# Editing an antibody Fv against a bacterial plasmid stabilization protein

Target, plasmid stabilization protein: MQLEILESARDDLSTGFEFYARKEPWLGPYFLETVFSAIESLKLHAGAHRKVYGYHRALTDRFPYAIYYSYEPPRVRIRAVVDCRRDPSWISAHLRG

Starting Fv, numbered sequentially along its heavy (H:) and light (L:) chains: VH: QVQLQESGPGLVKPSETLSLTCTVSGFSLDVFFAHWVRQAPGKGLEWLGVISLRGRTYYNTPFTSRLTISVDTSKNQFSLKLSSVTAADTAVYYCARMDISLSFHWGQGTLVTVSS VL: EIVLTQSPDFQSVTPKEKVTITCRASQSVSKFLHWYQQKPDQSPKLLIKHASTLLSGIPSRFSGSGSGTDFTLTINSLEAEDAATYYCQQLFAQPYTFGQGTKLEIK

The predicted pose of the binder on its target:
Amino acid sequence: MQLEILESARDDLSTGFEFYARKEPWLGPYFLETVFSAIESLKLHAGAHRKVYGYHRALTDRFPYAIYYSYEPPRVRIRAVVDCRRDPSWISAHLRG
Amino acid sequence: QVQLQESGPGLVKPSETLSLTCTVSGFSLDVFFAHWVRQAPGKGLEWLGVISLRGRTYYNTPFTSRLTISVDTSKNQFSLKLSSVTAADTAVYYCARMDISLSFHWGQGTLVTVSS
Amino acid sequence: EIVLTQSPDFQSVTPKEKVTITCRASQSVSKFLHWYQQKPDQSPKLLIKHASTLLSGIPSRFSGSGSGTDFTLTINSLEAEDAATYYCQQLFAQPYTFGQGTKLEIK
């Protein structure tokens, strides 16, 4: 299984880290650990998640964040990592580019 | 497979600016944040600051007035500038990448001596 | 800033003995503490991340434990190549500070 985190998703992770670290310093590292763990689980579970906006969507456990990814075996490409409470039109625009 | 290599002048005069470049080679999903750490001869490790790939920085408090960390993603390079150096700034300077699991992966380090 | 205090500063040890190094944080860092080994003229090498997770390629004689403020690095049967300086680092909050180091030497 080949897992690739695209530049847009890396940017999303930095944004989420900074957002939570401003609330409490320890939340930044905790956010990354939680989301990384969910991303790593895709090595076993890729393709099992329902598609939303043309991408598979995996939800994280402790943060209101969704991982949007494409699965074309043996490749998993992480397209975006965003607050799932955002306006649907914002999310769909974010996934387009 | 990601490699980091520090480069820059090994000798800097007092009151001048120390300038270093960290070059990242290879493709890696793990290159997330870049850190600078230094170690004076015979002393412990001192964390200097961090930059994200988006260019956001945080500097250790003693260095906030003298330190600038920057990134040039088109060249896969991170830079450190430390102004107004004294002999106390003589150290081995390391760049390190922090992956999303918070692990540090270190370059080989480069000695910078501050001397007249 | 979070201060990390290691103990001891220096220890001269006999091969095959068990070695224990401690790191105490001035406030809780949860599990966000790393242990490094540094040999002369080398960059630090990560041994243990998040208090207890042994990195791939690190001998199983190394182990870590603790959470919150009190952490321990253990070498269960010291080998000659383990002579080095050991550092803890917290990744809980910036600045990501290091302990002062513990130097191990072989008797």

All structures and binding effects described here were computed, not measured.

## Variant 1: H:F32D

The predicted effect of H:F32D on binding was negative. In CDR-H1, H:F32 had rested against target residues L13, S14 and L32 (target residues carry no prefix). The variant could not be placed reliably, but trading an aromatic ring for a charge plausibly cost hydrophobic contact.

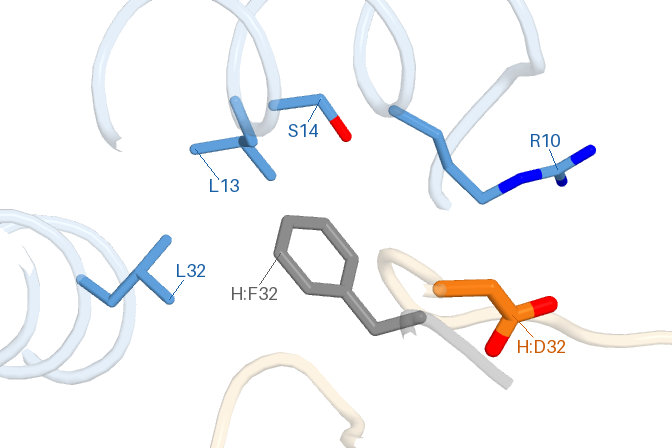
H:F32D near target R10, L13, S14 and L32, with the old side chain gray, the new one orange and target residues blue. Throughout, dashed lines are the polar contacts of just the one model drawn; the text goes by what most predictions agree on, which may be fewer bonds.

## Variant 2: H:R54N

Compared with the incumbent, still the starting design, H:R54N lost predicted affinity. This CDR-H2 arginine had formed a salt bridge with D11, which neutral asparagine cannot reproduce. No dependable binding geometry emerged.

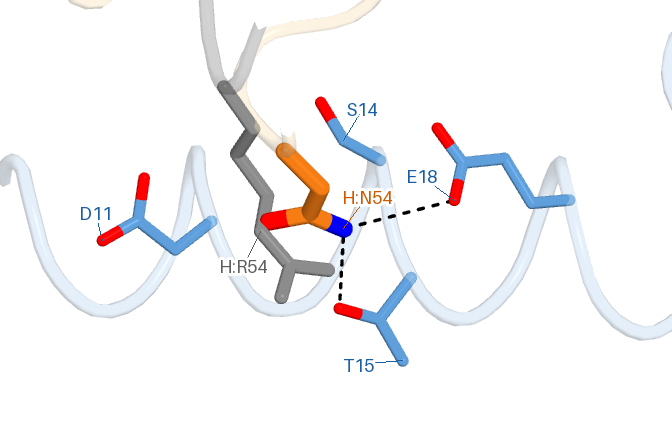
H:R54N near target D11, S14, T15 and E18.

## Variant 3: H:F32W + H:S101M + L:L91Y

With these edits, the binder was predicted to bind worse. All enlarged a side chain: H:F32 beside L13, S14 and L32, H:S101 in CDR-H3 against F36, and L:L91 in CDR-L3, which grazed P29. Crowding was possible, but the new complex was uncertain and no single edit could be blamed.

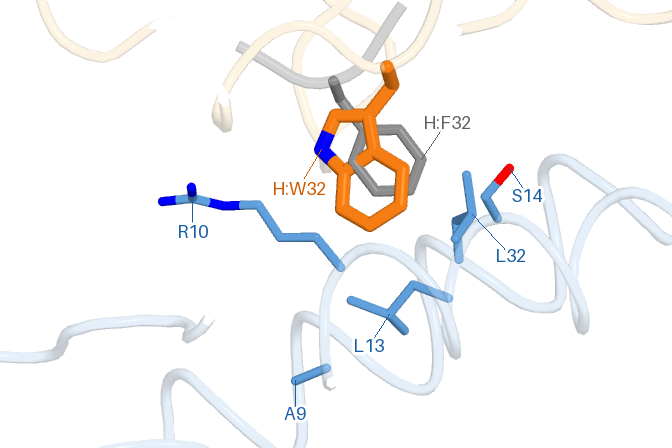
H:F32W near target R10, L13, S14 and L32.

## Variant 4: H:S52G + L:F92Y + L:Y96N

The computed effect of this combination was negative. In CDR-L3, L:F92 had leaned on W26 and L:Y96 had brushed F17, while H:S52 in CDR-H2 lightly touched S14 and E18. Without a trustworthy model of the variant, the cause stayed unclear.

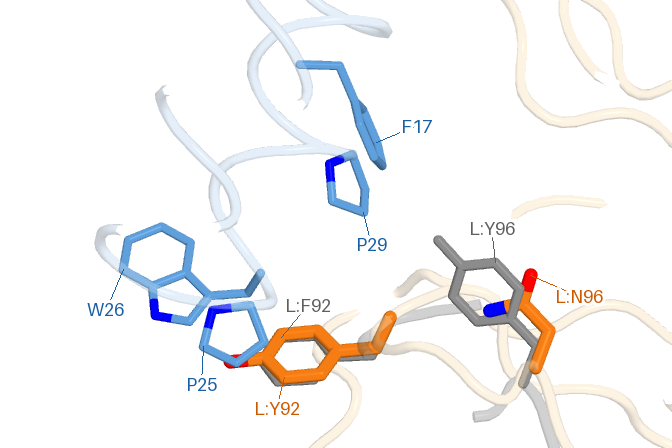
L:F92Y + L:Y96N near target F17, P25, W26 and P29.

## Variant 5: H:R54L

Relative to the incumbent, H:R54L showed a loss of predicted affinity. Leucine, like asparagine, gave up the charge that paired with D11 and left the binder's placement uncertain. Both results suggested that the starting design relied on a positive charge there.

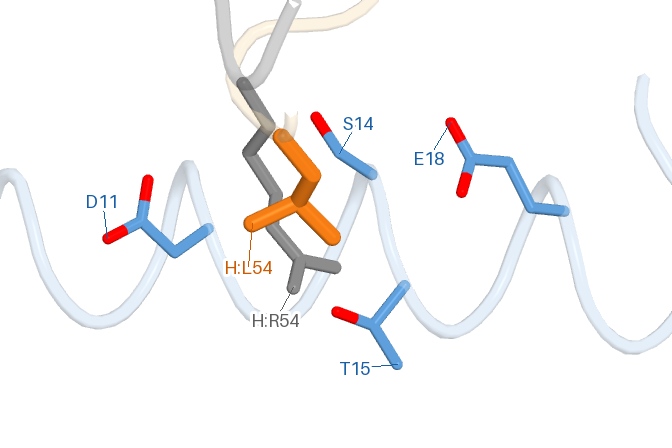
H:R54L near target D11, S14, T15 and E18.

## Variant 6: H:F33L

As for H:F33L, the binder was expected to bind about as well as before. Leucine preserved this CDR-H1 position's contact with F17, and neighboring H:F32 now reached F17 too. An aromatic ring seemed dispensable here, but the edit was not kept.

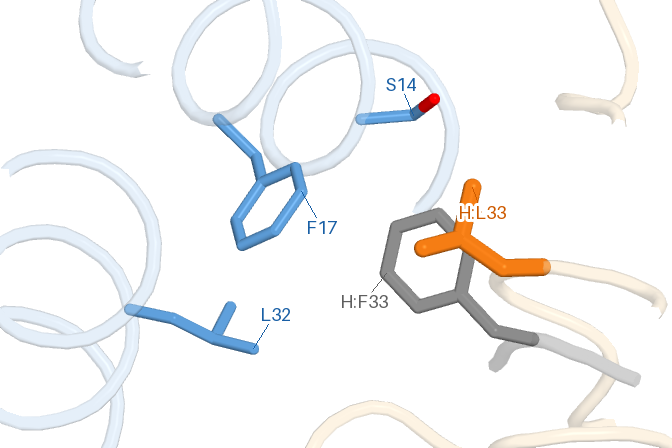
H:F33L near target S14, F17 and L32.

## Variant 7: H:L53R

The predicted effect of H:L53R on binding was positive. The CDR-H2 leucine had made no consistent target contact, whereas arginine formed salt bridges with E7 and D11. These acids lie about a helical turn apart, a spacing that probably suited its long, positively charged side chain. This variant became the incumbent.

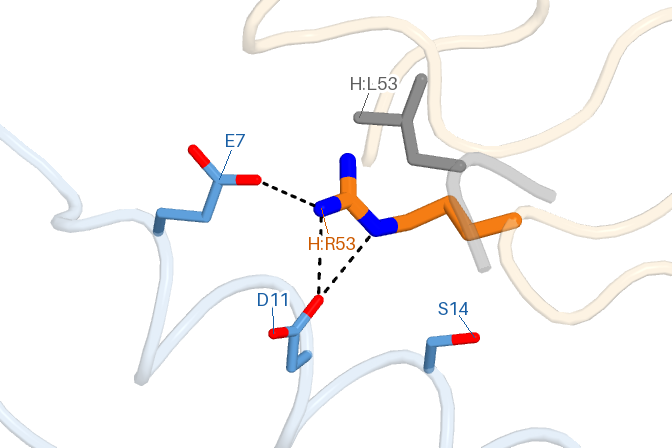
H:L53R near target E7, D11 and S14.

## Variant 8: H:F32W

Against the new incumbent, H:F32W lost computed affinity. Phenylalanine had nestled among L13, S14, F17 and L32, and tryptophan yielded no convincing complex. Its larger ring system may not have fitted.

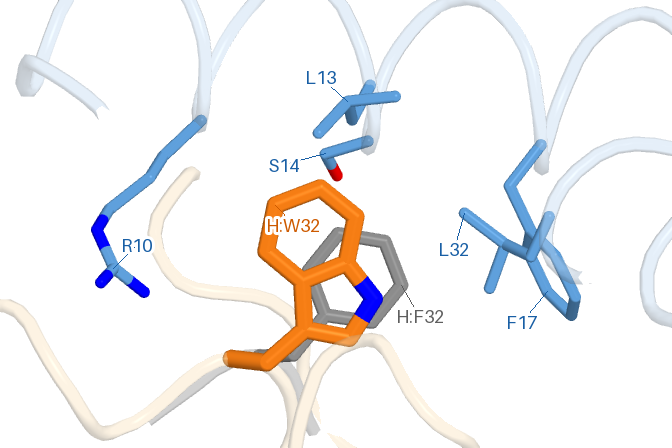
H:F32W near target L13, S14, F17 and L32.

## Variant 9: H:F32D + H:Y58H + L:F92Y

With this set, predicted binding ended up about where it had been. H:D32 exchanged the ring's hydrophobic contacts for a salt bridge with R10, and L:Y92 still lay against W26. Neither residue at H:58 in CDR-H2 engaged the target consistently, and H:R54 lost a hydrogen bond to T15. Gains and losses may have cancelled, and the incumbent stayed.

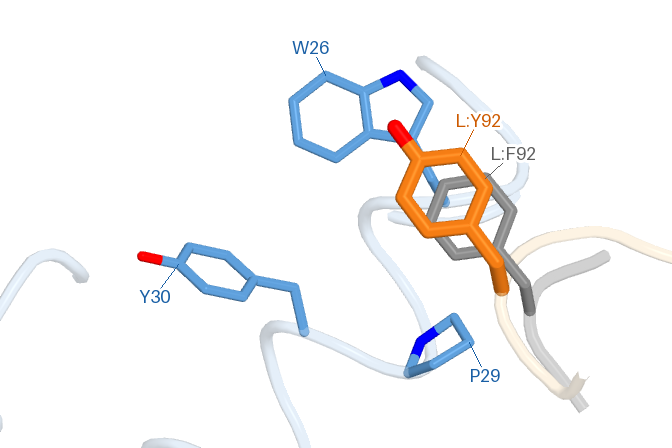
L:F92Y near target W26, P29 and Y30.

## Variant 10: H:R54H

The modelled effect of H:R54H was neutral, and it was not adopted. Histidine rested against S14, replacing arginine's hydrogen bond to T15. With H:R53 now pairing with D11, the charge at H:54 probably mattered less than it had at the start.

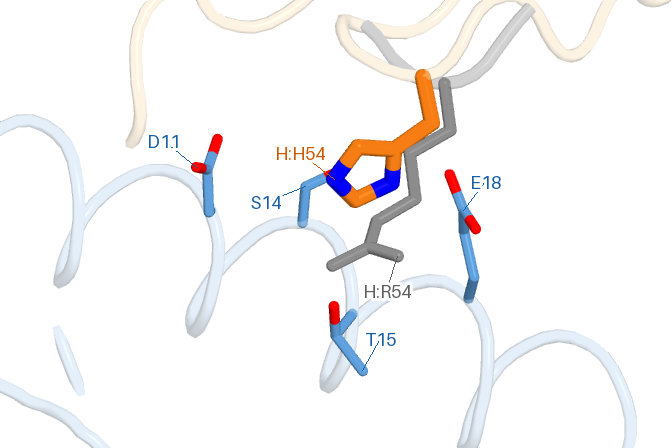
H:R54H near target D11, S14, T15 and E18.

## Variant 11: H:F33W

Compared with the incumbent, H:F33W showed essentially no change in predicted affinity and was set aside. Tryptophan retained the contact with F17 and extended to S14 and L32. The position apparently tolerated hydrophobic side chains of different sizes without rewarding extra bulk.

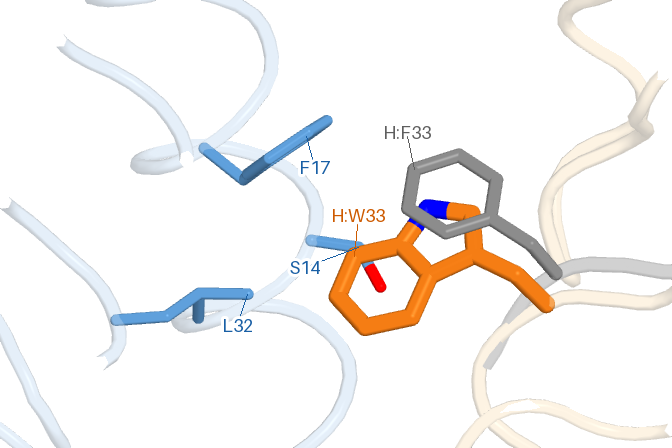
H:F33W near target S14, F17 and L32.

## Variant 12: H:I100L + H:S101R + H:L102A

After these CDR-H3 edits, the binder was predicted to bind far worse. The loop had covered a hydrophobic surface: H:I100 against I5, L13 and F36, H:S101 against F36, and H:L102 against P29 and L32. No reliable arrangement was found for the variant. Introducing a charge or trimming the leucine could each have hurt, but neither was tested alone.

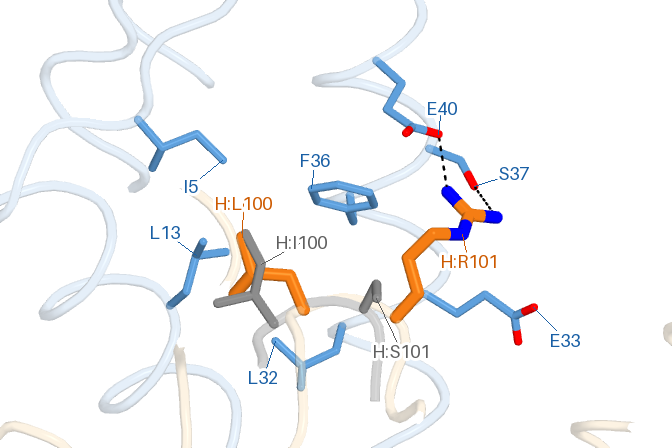
H:I100L + H:S101R near target I5, L13, L32, E33 and F36.

## Variant 13: H:I100L

Alone, H:I100L had a neutral predicted effect and was not retained. Leucine still met L13 and F36 but no longer I5, and H:S101 lost contact with F36. That tolerance suggested the previous loss involved H:S101R, H:L102A or the edits acting together.

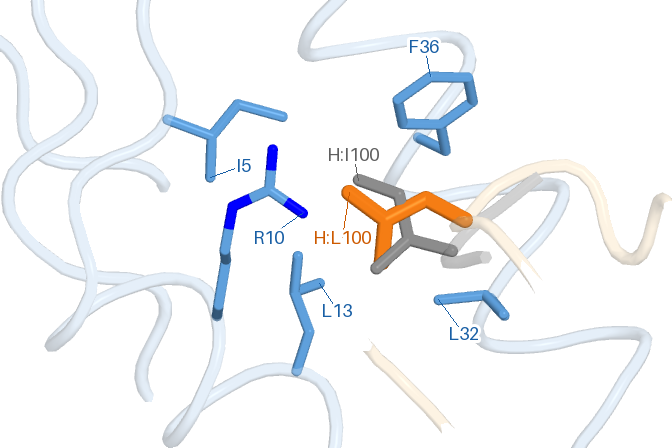
H:I100L near target I5, L13, L32 and F36.

## Variant 14: H:F32D + L:L91I + L:Q94Y

This variant gained predicted affinity over the incumbent and replaced it. H:D32 again traded hydrophobic contacts for a salt bridge with R10, while L:I91 only skimmed P29, as leucine had. In CDR-L3, L:Y94 settled against F17, where glutamine had made no lasting contact.

The aromatic pairing was a plausible contributor, though no variant isolated it. H:F32D, unfavorable alone in the starting design, was now carried forward in different company.

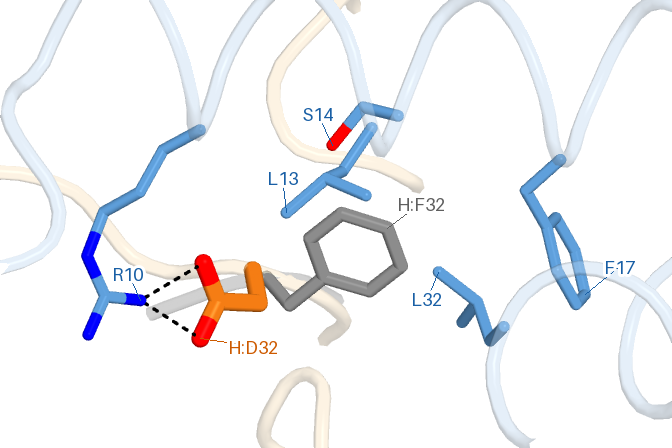
H:F32D near target R10, L13, S14, F17 and L32.

## Variant 15: H:Y58H

With H:Y58H, the binder was predicted to bind better and became the incumbent. Histidine hydrogen-bonded to E18, whereas tyrosine had lacked a steady partner. H:S52 lost its own bond to E18, and H:R54 regained its salt bridge with D11. The same histidine had found no partner in variant 9, so its value probably depended on the surrounding residues.

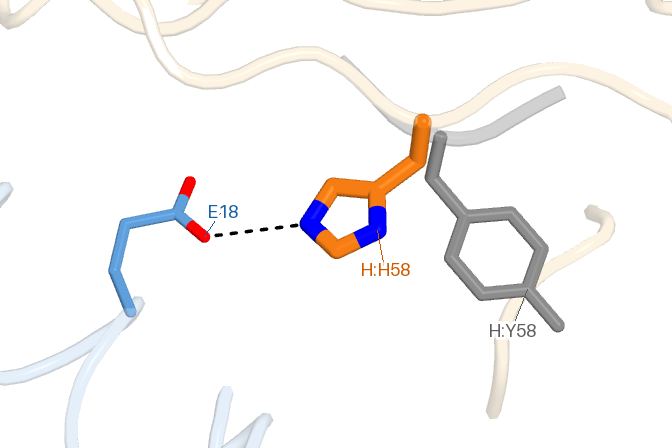
H:Y58H near target E18.

## Variant 16: H:A34S

The computed effect of H:A34S was strongly positive, and the edit was kept. Neither alanine nor serine at this CDR-H1 position touched the target consistently. Elsewhere, H:L29 gained contact with F36, H:D30 gained a backbone hydrogen bond to R10, and H:R53 came to lie against E7 instead of S14. H:R54 lost its bridge to D11.

Serine may have adjusted the loop's shape, but the contacts did not clearly explain so large a gain.

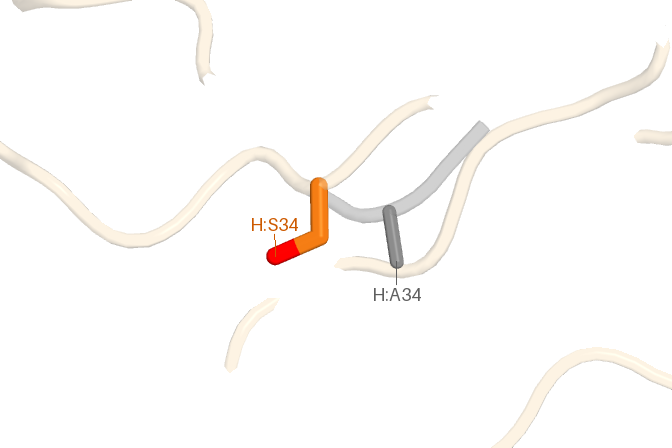
H:A34S, with no target residue close enough to be drawn.

## Variant 17: H:L29M + H:F33E + H:R53L

Relative to the incumbent, this combination showed a large loss of predicted affinity. H:L29 had touched F36, H:F33 had covered F17 and L32, and H:R53 had bridged E7 and D11. The variant had no credible bound structure. Placing an acid on a hydrophobic patch and removing the arginine's charge were both likely liabilities, though their shares could not be separated.

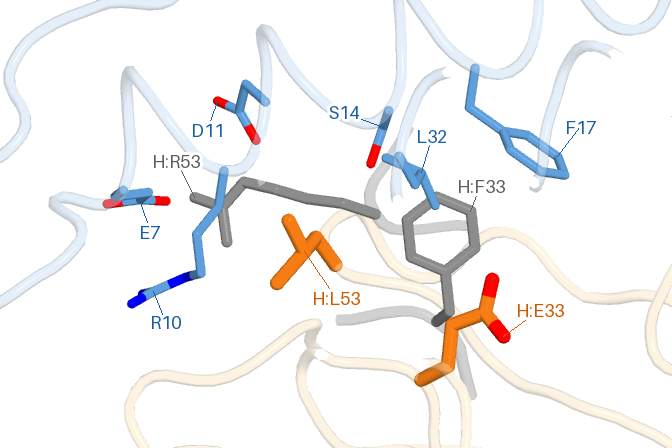
H:F33E + H:R53L near target E7, D11, F17 and L32.

## Variant 18: H:R53H

As for H:R53H, the binder was predicted to bind far worse, so the incumbent stayed. Arginine had stretched along E7, R10 and D11, forming salt bridges with the acids. Shorter, mostly neutral histidine offered only a hydrogen bond to D11.

The binder also shifted, losing the H:D30 backbone bond to R10, the H:R54 contact with S14 and the L:Y94 contact with F17. H:R54 picked up a salt bridge with D11, apparently too little to compensate. H:R53 therefore seemed to anchor the wider interface.

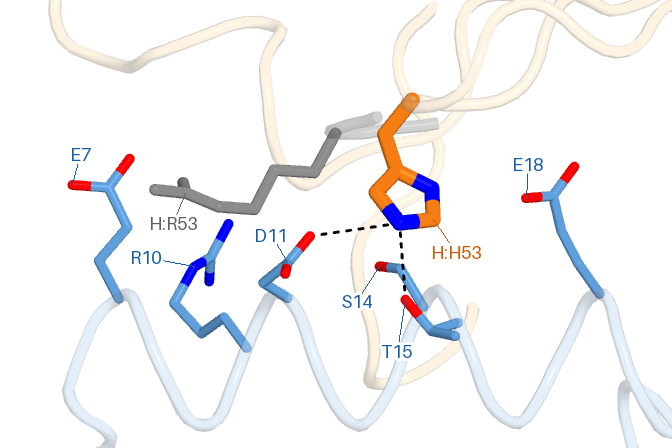
H:R53H near target E7, R10, D11 and S14.

## The final design

The best design was variant 16, carrying H:F32D + H:A34S + H:L53R + H:Y58H + L:L91I + L:Q94Y. It was predicted to bind far better than the starting Fv, with a confidently modelled interface.

Final Fv: VH: QVQLQESGPGLVKPSETLSLTCTVSGFSLDVDFSHWVRQAPGKGLEWLGVISRRGRTHYNTPFTSRLTISVDTSKNQFSLKLSSVTAADTAVYYCARMDISLSFHWGQGTLVTVSS VL: EIVLTQSPDFQSVTPKEKVTITCRASQSVSKFLHWYQQKPDQSPKLLIKHASTLLSGIPSRFSGSGSGTDFTLTINSLEAEDAATYYCQQIFAYPYTFGQGTKLEIK

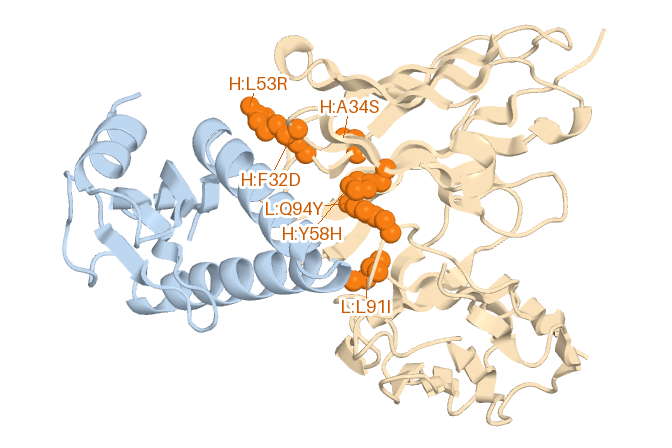
The whole final complex, with the target pale blue, the binder pale orange and side chains that differ from the start as orange spheres.

## What this target wants from a binder

The predictions favored complementary charges along the target's helices, most clearly arginine at H:53 facing E7 and D11. In the final model, H:D30 and H:D32 also paired with R10, H:R56 with E18, and L:K31 with E33. Histidine at H:58 and serine at H:34 each improved predicted binding when added alone, the serine apparently indirectly.

The favored design also covered the target's hydrophobic surface. H:I100 met I5, L13, V35 and F36, supported by H:L29 and H:V31, while H:L102 met P29 and L32. Aromatic residues covered the rest: H:F33 and L:Y94 on F17, L:F92 on W26, and L:F32 on P29 and Y30. Leucine was tolerated at H:100, as were leucine and tryptophan at H:33.

The predictions disfavored replacing H:R53, enlarging H:32 to tryptophan, and removing the charge at H:54 when no other arginine paired with D11. Combinations that put a charge at H:33 or H:101, the latter alongside a shortened H:102, also fared far worse, although those edits were never tested singly.